The binder covers a mostly loop-built surface of a gamma-glutamylcyclotransferase family protein from Cyanophyceae, where hydrophobic side chains lie among charged ones and short helical stretches. The structures here are models, and every effect on binding is a prediction drawn from them, with nothing measured.

Target sequence: MNGQPVFVYGTLKRGMANHSWLREERYLADTALPGACLYDLGPFPMAVLAPLPTDPSLVHGELFTVRAATLEALDRLEGAPRLFERHWLPLRCGGRAWVYLGRPHQVRHSPRIASGRWQRPGRAEPKRANA

Starting binder: MSNLEKLKELQKELYEAEDDEEKFKETMKEILKLLRENPSLYITIAYVLQKAAQKLDEKYSKFIQKITDKIYEVEDKDDEAIKKLAEKLEKLVD

Predicted starting complex, target first:
């Protein structure tokens, strides 16, 4: 009941490398973060807020509710606030959630993922999510 | 092999070191060499190290976190600063 909503878009998603950190937490929905751009850093992605609030870009991901202890563990895992920063943001589904974001300088050498959807590393194009 | 592929292999080797302290040190030196040679990868390398610090035994995780924290201190600095840091950190592993 007393969970914190967290939106994940990278390695914490179901079937991805770090999902085990959420295995006892409740999956709620697939949704999207508006006004953010997604970048490919190789083994993981990083989303950054778009400079203009009217930017139509979306980052697609999954919404979970997590216990306070899990949120603390996610902060350590994501190196917050030094590697990622945790932001409280509105989602396309109408609710708000915690989101781990990077900063523009961190992604200055990284290619943008125009679809806003991150897939498993090493794949040339998206596949059906089986894991 | 690309730098990202090399980093993925080094990450695997780091987890596979178990109680082999020499393997751990060798792998860390290779990761830091990759940082020195490729300063633009510093965020990706910091990510790999941050994840390792959360998974490995406390002895190794504390050392890795110390290294990673120093990499965070050069965020927003130029490539030369990152190269000099990597050289210093390589000596700390020895």
């Amino acid at each position: 009941m007393n969970g914190q909503p967290v939106f994940v878009y990278g390695t914490l998603k179901r079937g991805m490398a770090n999902h085990s950190w959420l295995r006892e937490e409740r999956y709620l929905a697939d949704t999207a973060l508006p006004g953010a751009c997604l970048y490919d850093l190789g083994p993981f992605p990083m989303a950054v807020l778009a400079p203009l609030p009217t930017d139509p870009s979306l980052v697609h991901g999954e919404l979970f509710t997590v216990r306070a202890a899990t949120l603390e563990a996610l902060d350590r895992l994501e190196g917050a606030p030094r590697l990622f920063e945790r932001h409280w943001l509105p989602l396309r589904c109408g609710g708000r959630a915690w989101v781990y974001l990077g900063r523009p300088h961190q992604v200055r050498h990284s290619p943008r993922i125009a679809s806003g959807r991150w897939q498993r590393p090493g794949r040339a194009e998206p596949k059906r999510a089986n894991a | 092999m690309s730098n990202l592929e090399k980093l993925k292999e080094l990450q695997k080797e780091l987890y596979e070191a178990e109680d082999d302290e020499e393997k751990f040190k060798e792998t860390m030196k290779e990761i830091l060499k990759l940082l020195r040679e490729n300063p633009s990868l510093y965020i990706t390398i910091a990510y790999v190290l941050q994840k390792a610090a959360q998974k490995l035994d406390e002895k190794y995780s504390k050392f890795i976190q110390k290294i990673t924290d120093k990499i965070y201190e050069v965020e927003d600095k130029d490539d030369e600063a990152i190269k000099k840091l990597a050289e210093k950190l390589e000596k700390l592993v020895d």

Substitutions are always in the binder. Each design is compared with the parent sequence, the best one up to that point.

## Design 1

What happens with Q54K and Y72H, when Q54 rests against target W21, R76 and L77, and Y72 against target R82 and L83?

Predicted affinity is much lower. The model cannot place the binder reliably, so there are no new contacts to read, and either substitution could be responsible.

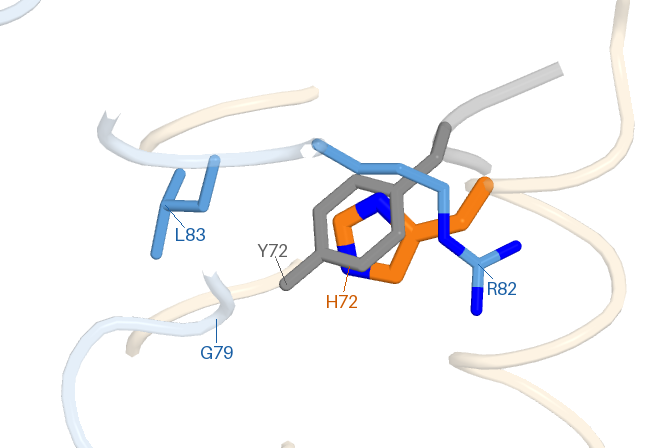
Y72H near target G79, R82 and L83, with the old side chain gray, the new one orange and target residues blue. Each close-up shows one of several predicted models, with close polar atoms joined by dashes; the discussion ignores those that don't recur across predictions.

## Design 2

How do Q54L, D69W and E75A fare? Q54 lies against target W21, R76 and L77, D69 grazes target R82, and E75 forms a salt bridge with target R103.

The combination is predicted to be very harmful. L54 keeps the same neighbors and W69 adds little. A75 hydrogen-bonds to target H105 through its backbone, but the R103 bridge is gone, as is the one from binder K51 to target E78. Lost charge pairing may contribute.

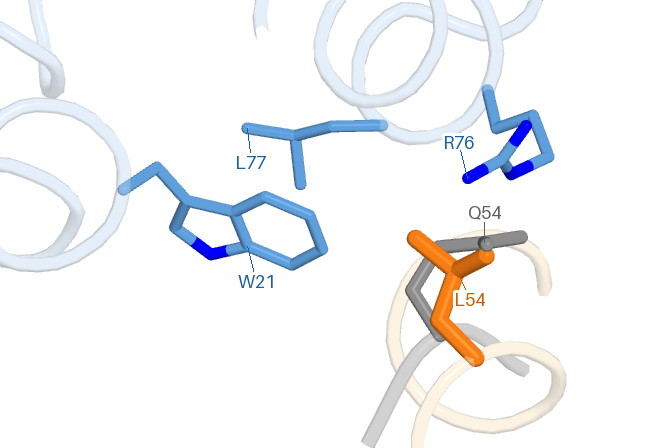
Q54L beside target W21, R76 and L77.

## Design 3

What do K8E and I43V do, given that K8 only brushes target P121 and I43 sits against target L41, L83 and Q106?

Predicted affinity is higher, and both substitutions enter the parent sequence. E8 has no stable partner, while V43 keeps L41 and Q106 but releases L83. The smaller side chain may seat its helix more comfortably, though the contacts do not explain the gain.

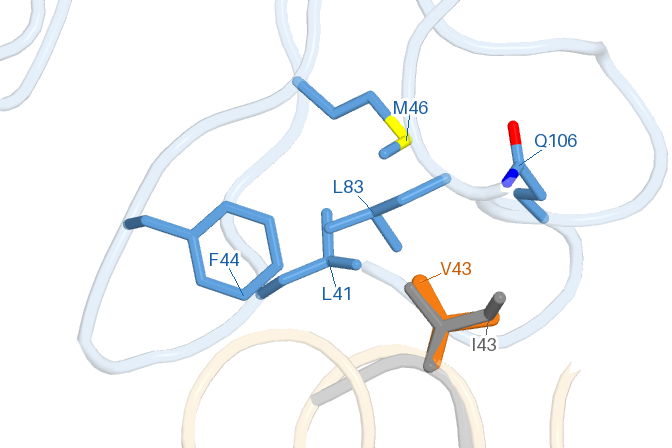
I43V among target L41, F44, M46, L83 and Q106.

## Design 4

What follows from Y47K and A81D? Y47 hydrogen-bonds to target T11 and N18 and leans on target F44 and L83; A81 has no lasting target contact.

The pair is predicted to be harmless, without a gain, and is not kept. K47 lies along target F44, L83 and F84 and takes over binder K51's bonds to target E78 and the L77 backbone, while K51 turns to N18. This looks like an even exchange of partners. D81 stays uninvolved.

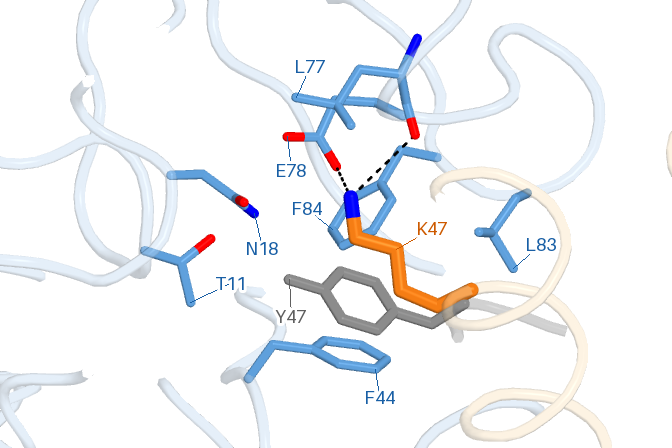
Y47K with target T11, N18, F44, L77, E78, L83 and F84.

## Design 5

What comes of Q50N and E73L, where Q50 hydrogen-bonds to the target R76 backbone and touches target G79, and E73 skims target R82?

Predicted affinity is lower. N50 bonds to the backbone at target R76 and L77, but leaves G79, and binder K51 loses its bonds to L77 and E78. L73 makes no steady contact. The shorter amide may disturb the local fit.

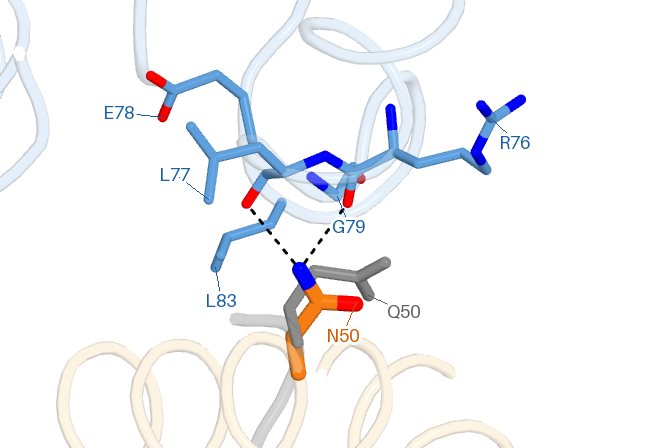
Q50N beside target R76, L77, E78 and G79.

## Design 6

And Y47R with E75G? Y47 spans target T11, N18, F44 and L83, and E75 pairs with target R103.

This design is predicted to be strongly harmful. R47 touches F44 and L83 and bridges to target E78, much as lysine did. G75 only grazes target H105, binder D76 takes over R103, and binder Q50 loses its backbone bond. Arginine's bulk or glycine's flexibility could be unsettling the interface.

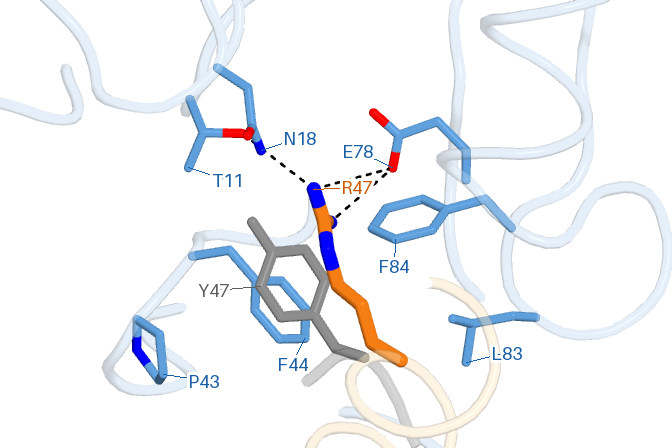
Y47R near target T11, N18, F44, E78 and L83.

## Design 7

What if Y47L joins Q50N, altering both the tyrosine against target F44 and L83 and the glutamine bonded to target R76?

Predicted affinity is lower. L47 nestles against target F44, L83 and F84 but cannot make tyrosine's hydrogen bonds. N50 bonds to the backbone of target R76 and L77 and touches L83. Q50N, shared with design 5, is the likelier cause.

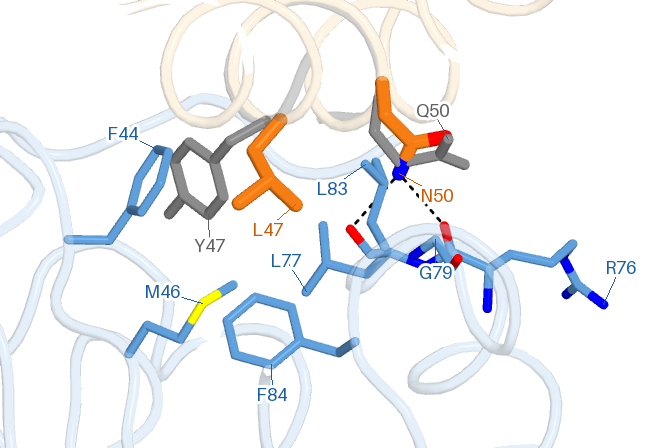
Y47L and Q50N with target F44, R76, L77, G79, L83 and F84.

## Design 8

How does Y47K behave alongside E18D and K55E? Y47 still meets target T11, N18, F44 and L83, while E18 and K55 have no regular partner.

The trio is predicted to be helpful and becomes the parent sequence. K47 bridges to target E78 and rests on F44, L83 and F84, and binder K51 shifts to target N18. D18 remains free, but E55 touches and hydrogen-bonds to target W21, whose ring NH suits a carboxylate. That bond is a plausible source of the gain, though K55E is never tried alone.

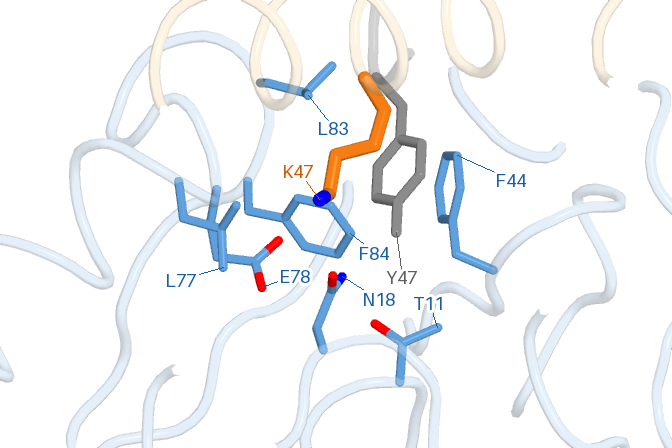
Y47K amid target N18, F44, L77, E78, L83 and F84.

## Design 9

What is the effect of D18R and D69N, with D18 making no steady target contact and D69 now salt-bridged to target R82?

Predicted affinity is essentially unchanged, and the parent sequence stays. Neither new residue holds on to the target, which suggests the R82 bridge is dispensable.

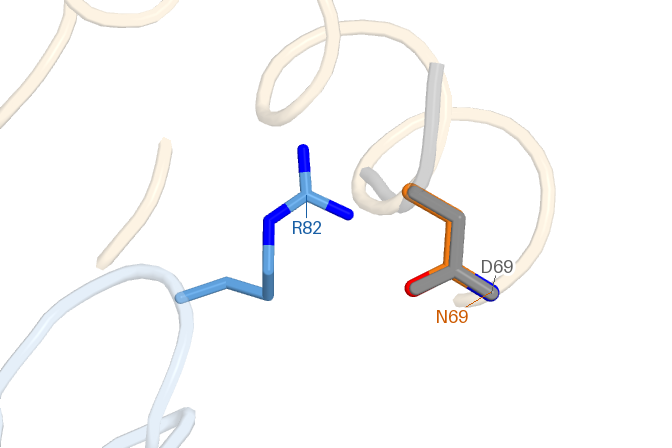
D69N next to target R82.

## Design 10

Where do E75K and D79Q lead? In this parent sequence, E75 has no stable target partner and D79 just reaches target R108.

Predicted affinity is far lower, and no dependable binding arrangement emerges. Both substitutions remove negative charge near target arginines, and K75 adds a positive one, so less favorable electrostatics is a reasonable guess.

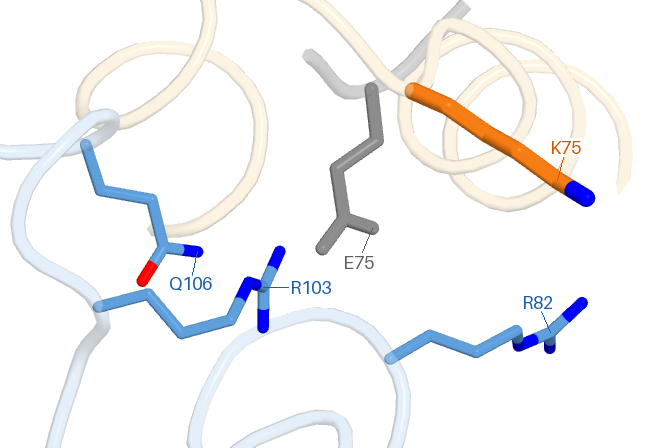
E75K laid onto the parent's pose, near target R82, R103 and Q106.

## Design 11

What about Q50N with D57E, when Q50 engages target R76 and G79 and D57 has no consistent contact?

The pair is predicted to be harmful. N50 only skims the target from R76 to G79, and E57 finds no partner. Added hydrophobic contacts from binder V43 and A46 do not compensate. Asparagine again seems too short to reproduce glutamine's fit.

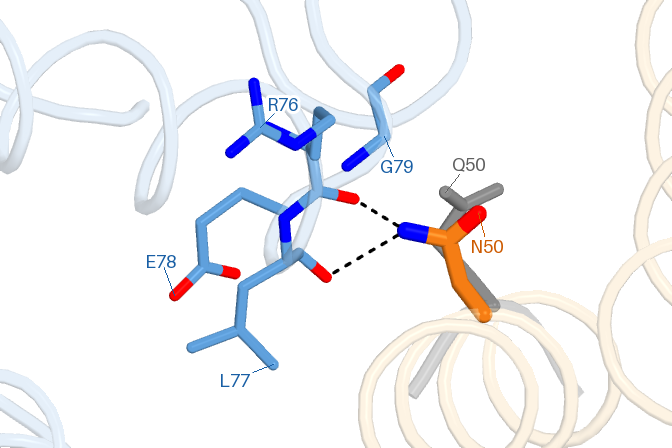
Q50N along target R76, L77, E78 and G79.

## Design 12

How does the binder respond to T44N and Q54N? T44 bonds to the target L41 backbone and touches target P43 and F44; Q54 rests on target W21 and R76.

Predicted affinity is lower. N44 keeps the hydrogen bond but loses the packing, perhaps for want of threonine's methyl group. N54 leaves W21 and bonds to the R76 backbone, while binder Q50 loses its own bond there. Either change could account for the drop.

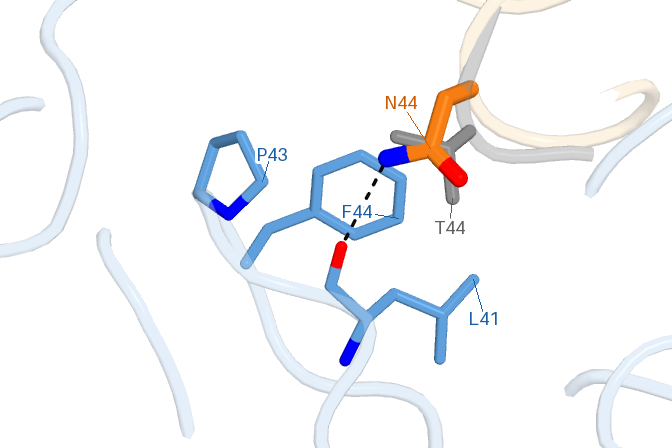
T44N beside target L41, P43 and F44.

## Design 13

What do K51N, Y72F and K77Y bring? K51 engages target N18, L77 and E125, Y72 lies on target R82 and L83, and K77 brushes target H105 and R108.

Together they are predicted to be harmless but no improvement, and none is kept. N51 retains only L77. F72 preserves the ring's contacts, adding target G79 and a backbone bond to R82, so the hydroxyl appears optional. Y77 engages target R103, H105 and R108, possibly offsetting the losses at position 51.

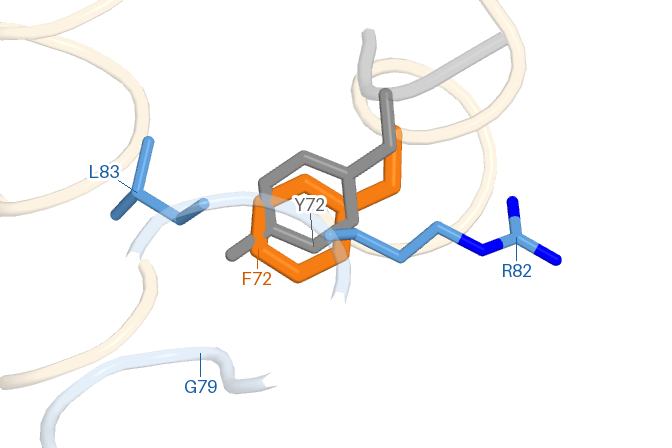
Y72F with target G79, R82 and L83.

## Design 14

What results from Q11S and K77G, given that Q11 has no steady partner and K77 lightly touches target H105 and R108?

Predicted affinity is higher, and both are carried forward. S11 grazes target E125, and G77 remains in light contact. Elsewhere, binder Y15 settles against target E125 and binder A46 against target L83. Smaller side chains may allow a closer fit, or removing lysine may ease repulsion from R108.

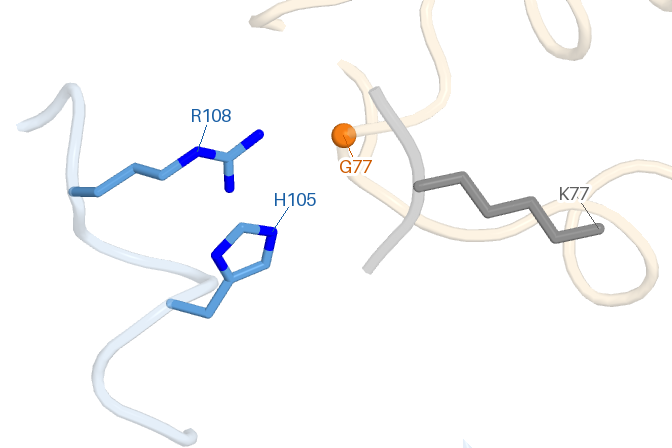
K77G near target H105 and R108.

## Design 15

How do Q50Y and G77R play out, replacing the glutamine at target R76 and G79 and the glycine beside target H105 and R108?

They are predicted to be very harmful. Y50 touches G79 and target L83 but forfeits the R76 bond. R77 contacts H105, while binder D76 switches its salt bridge from target R108 to R103. A ring in glutamine's place and a restored positive charge could both contribute.

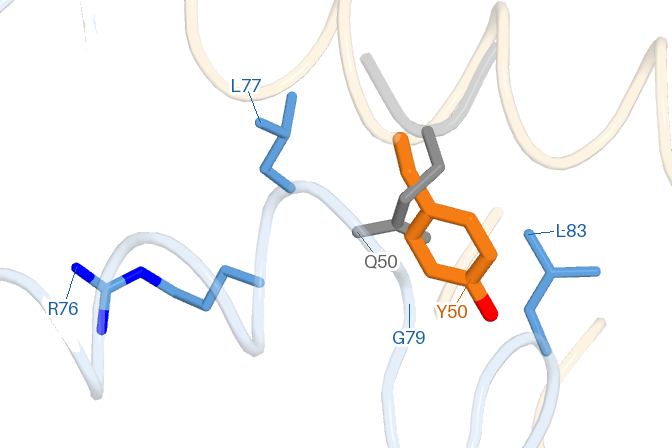
Q50Y among target R76, L77, G79 and L83.

## Design 16

What changes with E8Q and Q50T? E8 has no lasting contact, and Q50 bonds to the target R76 backbone beside G79.

Predicted affinity is lower. Q8 gains contact with target P43, but T50 hardly reaches target R76, L77 or G79, and binder Y15 leaves target E125. Threonine probably lacks the reach needed here.

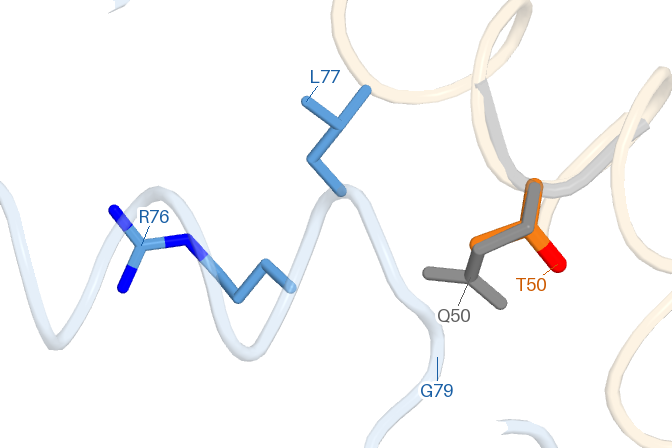
Q50T facing target R76, L77 and G79.

## Design 17

What happens with E16D and K47G? E16 has no stable target contact, whereas K47 lies against target F44, L83 and F84 and bonds to target E78 and the L77 backbone.

Predicted affinity is about the same, so the parent sequence stands. D16 stays free, and G47 only brushes F44 and L83. Binder V48 and Q54 pick up target P43 and L77, which may compensate. A side chain with many contacts need not be essential.

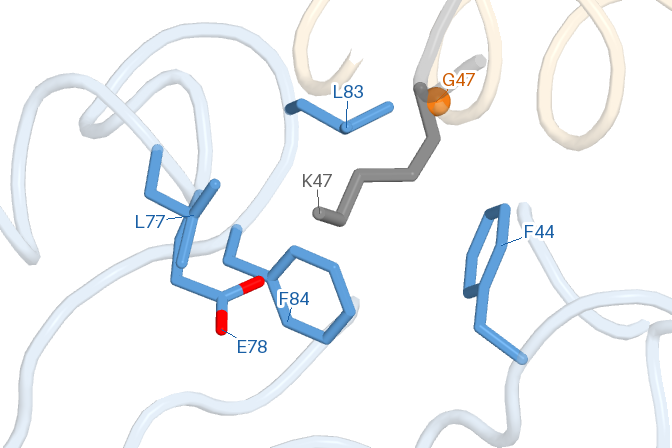
K47G with target F44, L77, E78, L83 and F84.

## What the target wants

Design 14 is the best overall, with a confidently modeled interface and much higher predicted affinity than the start. It carries K8E, Q11S, E18D, I43V, Y47K, K55E and K77G.

Final binder: MSNLEKLEELSKELYEADDDEEKFKETMKEILKLLRENPSLYVTIAKVLQKAAQELDEKYSKFIQKITDKIYEVEDGDDEAIKKLAEKLEKLVD

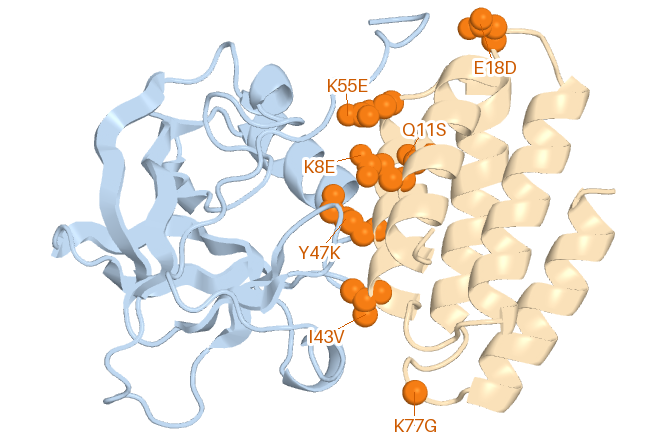
The final complex, with the target pale blue, the binder pale orange and side chains that differ from the start as orange spheres.

Because substitutions always come in groups, preferences at single positions are inferences. The predictions most consistently favor glutamine at binder position 50, long enough to bond to the target R76 backbone while resting against G79. Every design with asparagine, threonine or tyrosine there has lower predicted affinity.

Along the same helix, they favor valine at 43 against target L41, M46 and Q106, threonine at 44 by target L41 and P43, and glutamine at 54 with glutamate at 55 beside target W21. Lysines at 47 and 51 serve target E78 and N18, but both appear replaceable.

Beyond that helix, the predictions favor an aromatic ring at 72 over target R82 and L83, and an acidic stretch of E75, D76 and D79, with glycine at 77, near target R103, H105 and R108. They argue against adding positive charge in that stretch, shortening the amides at 50 and 54, or replacing E75, whose loss always accompanies a large predicted drop even though it makes no steady contact in the final model.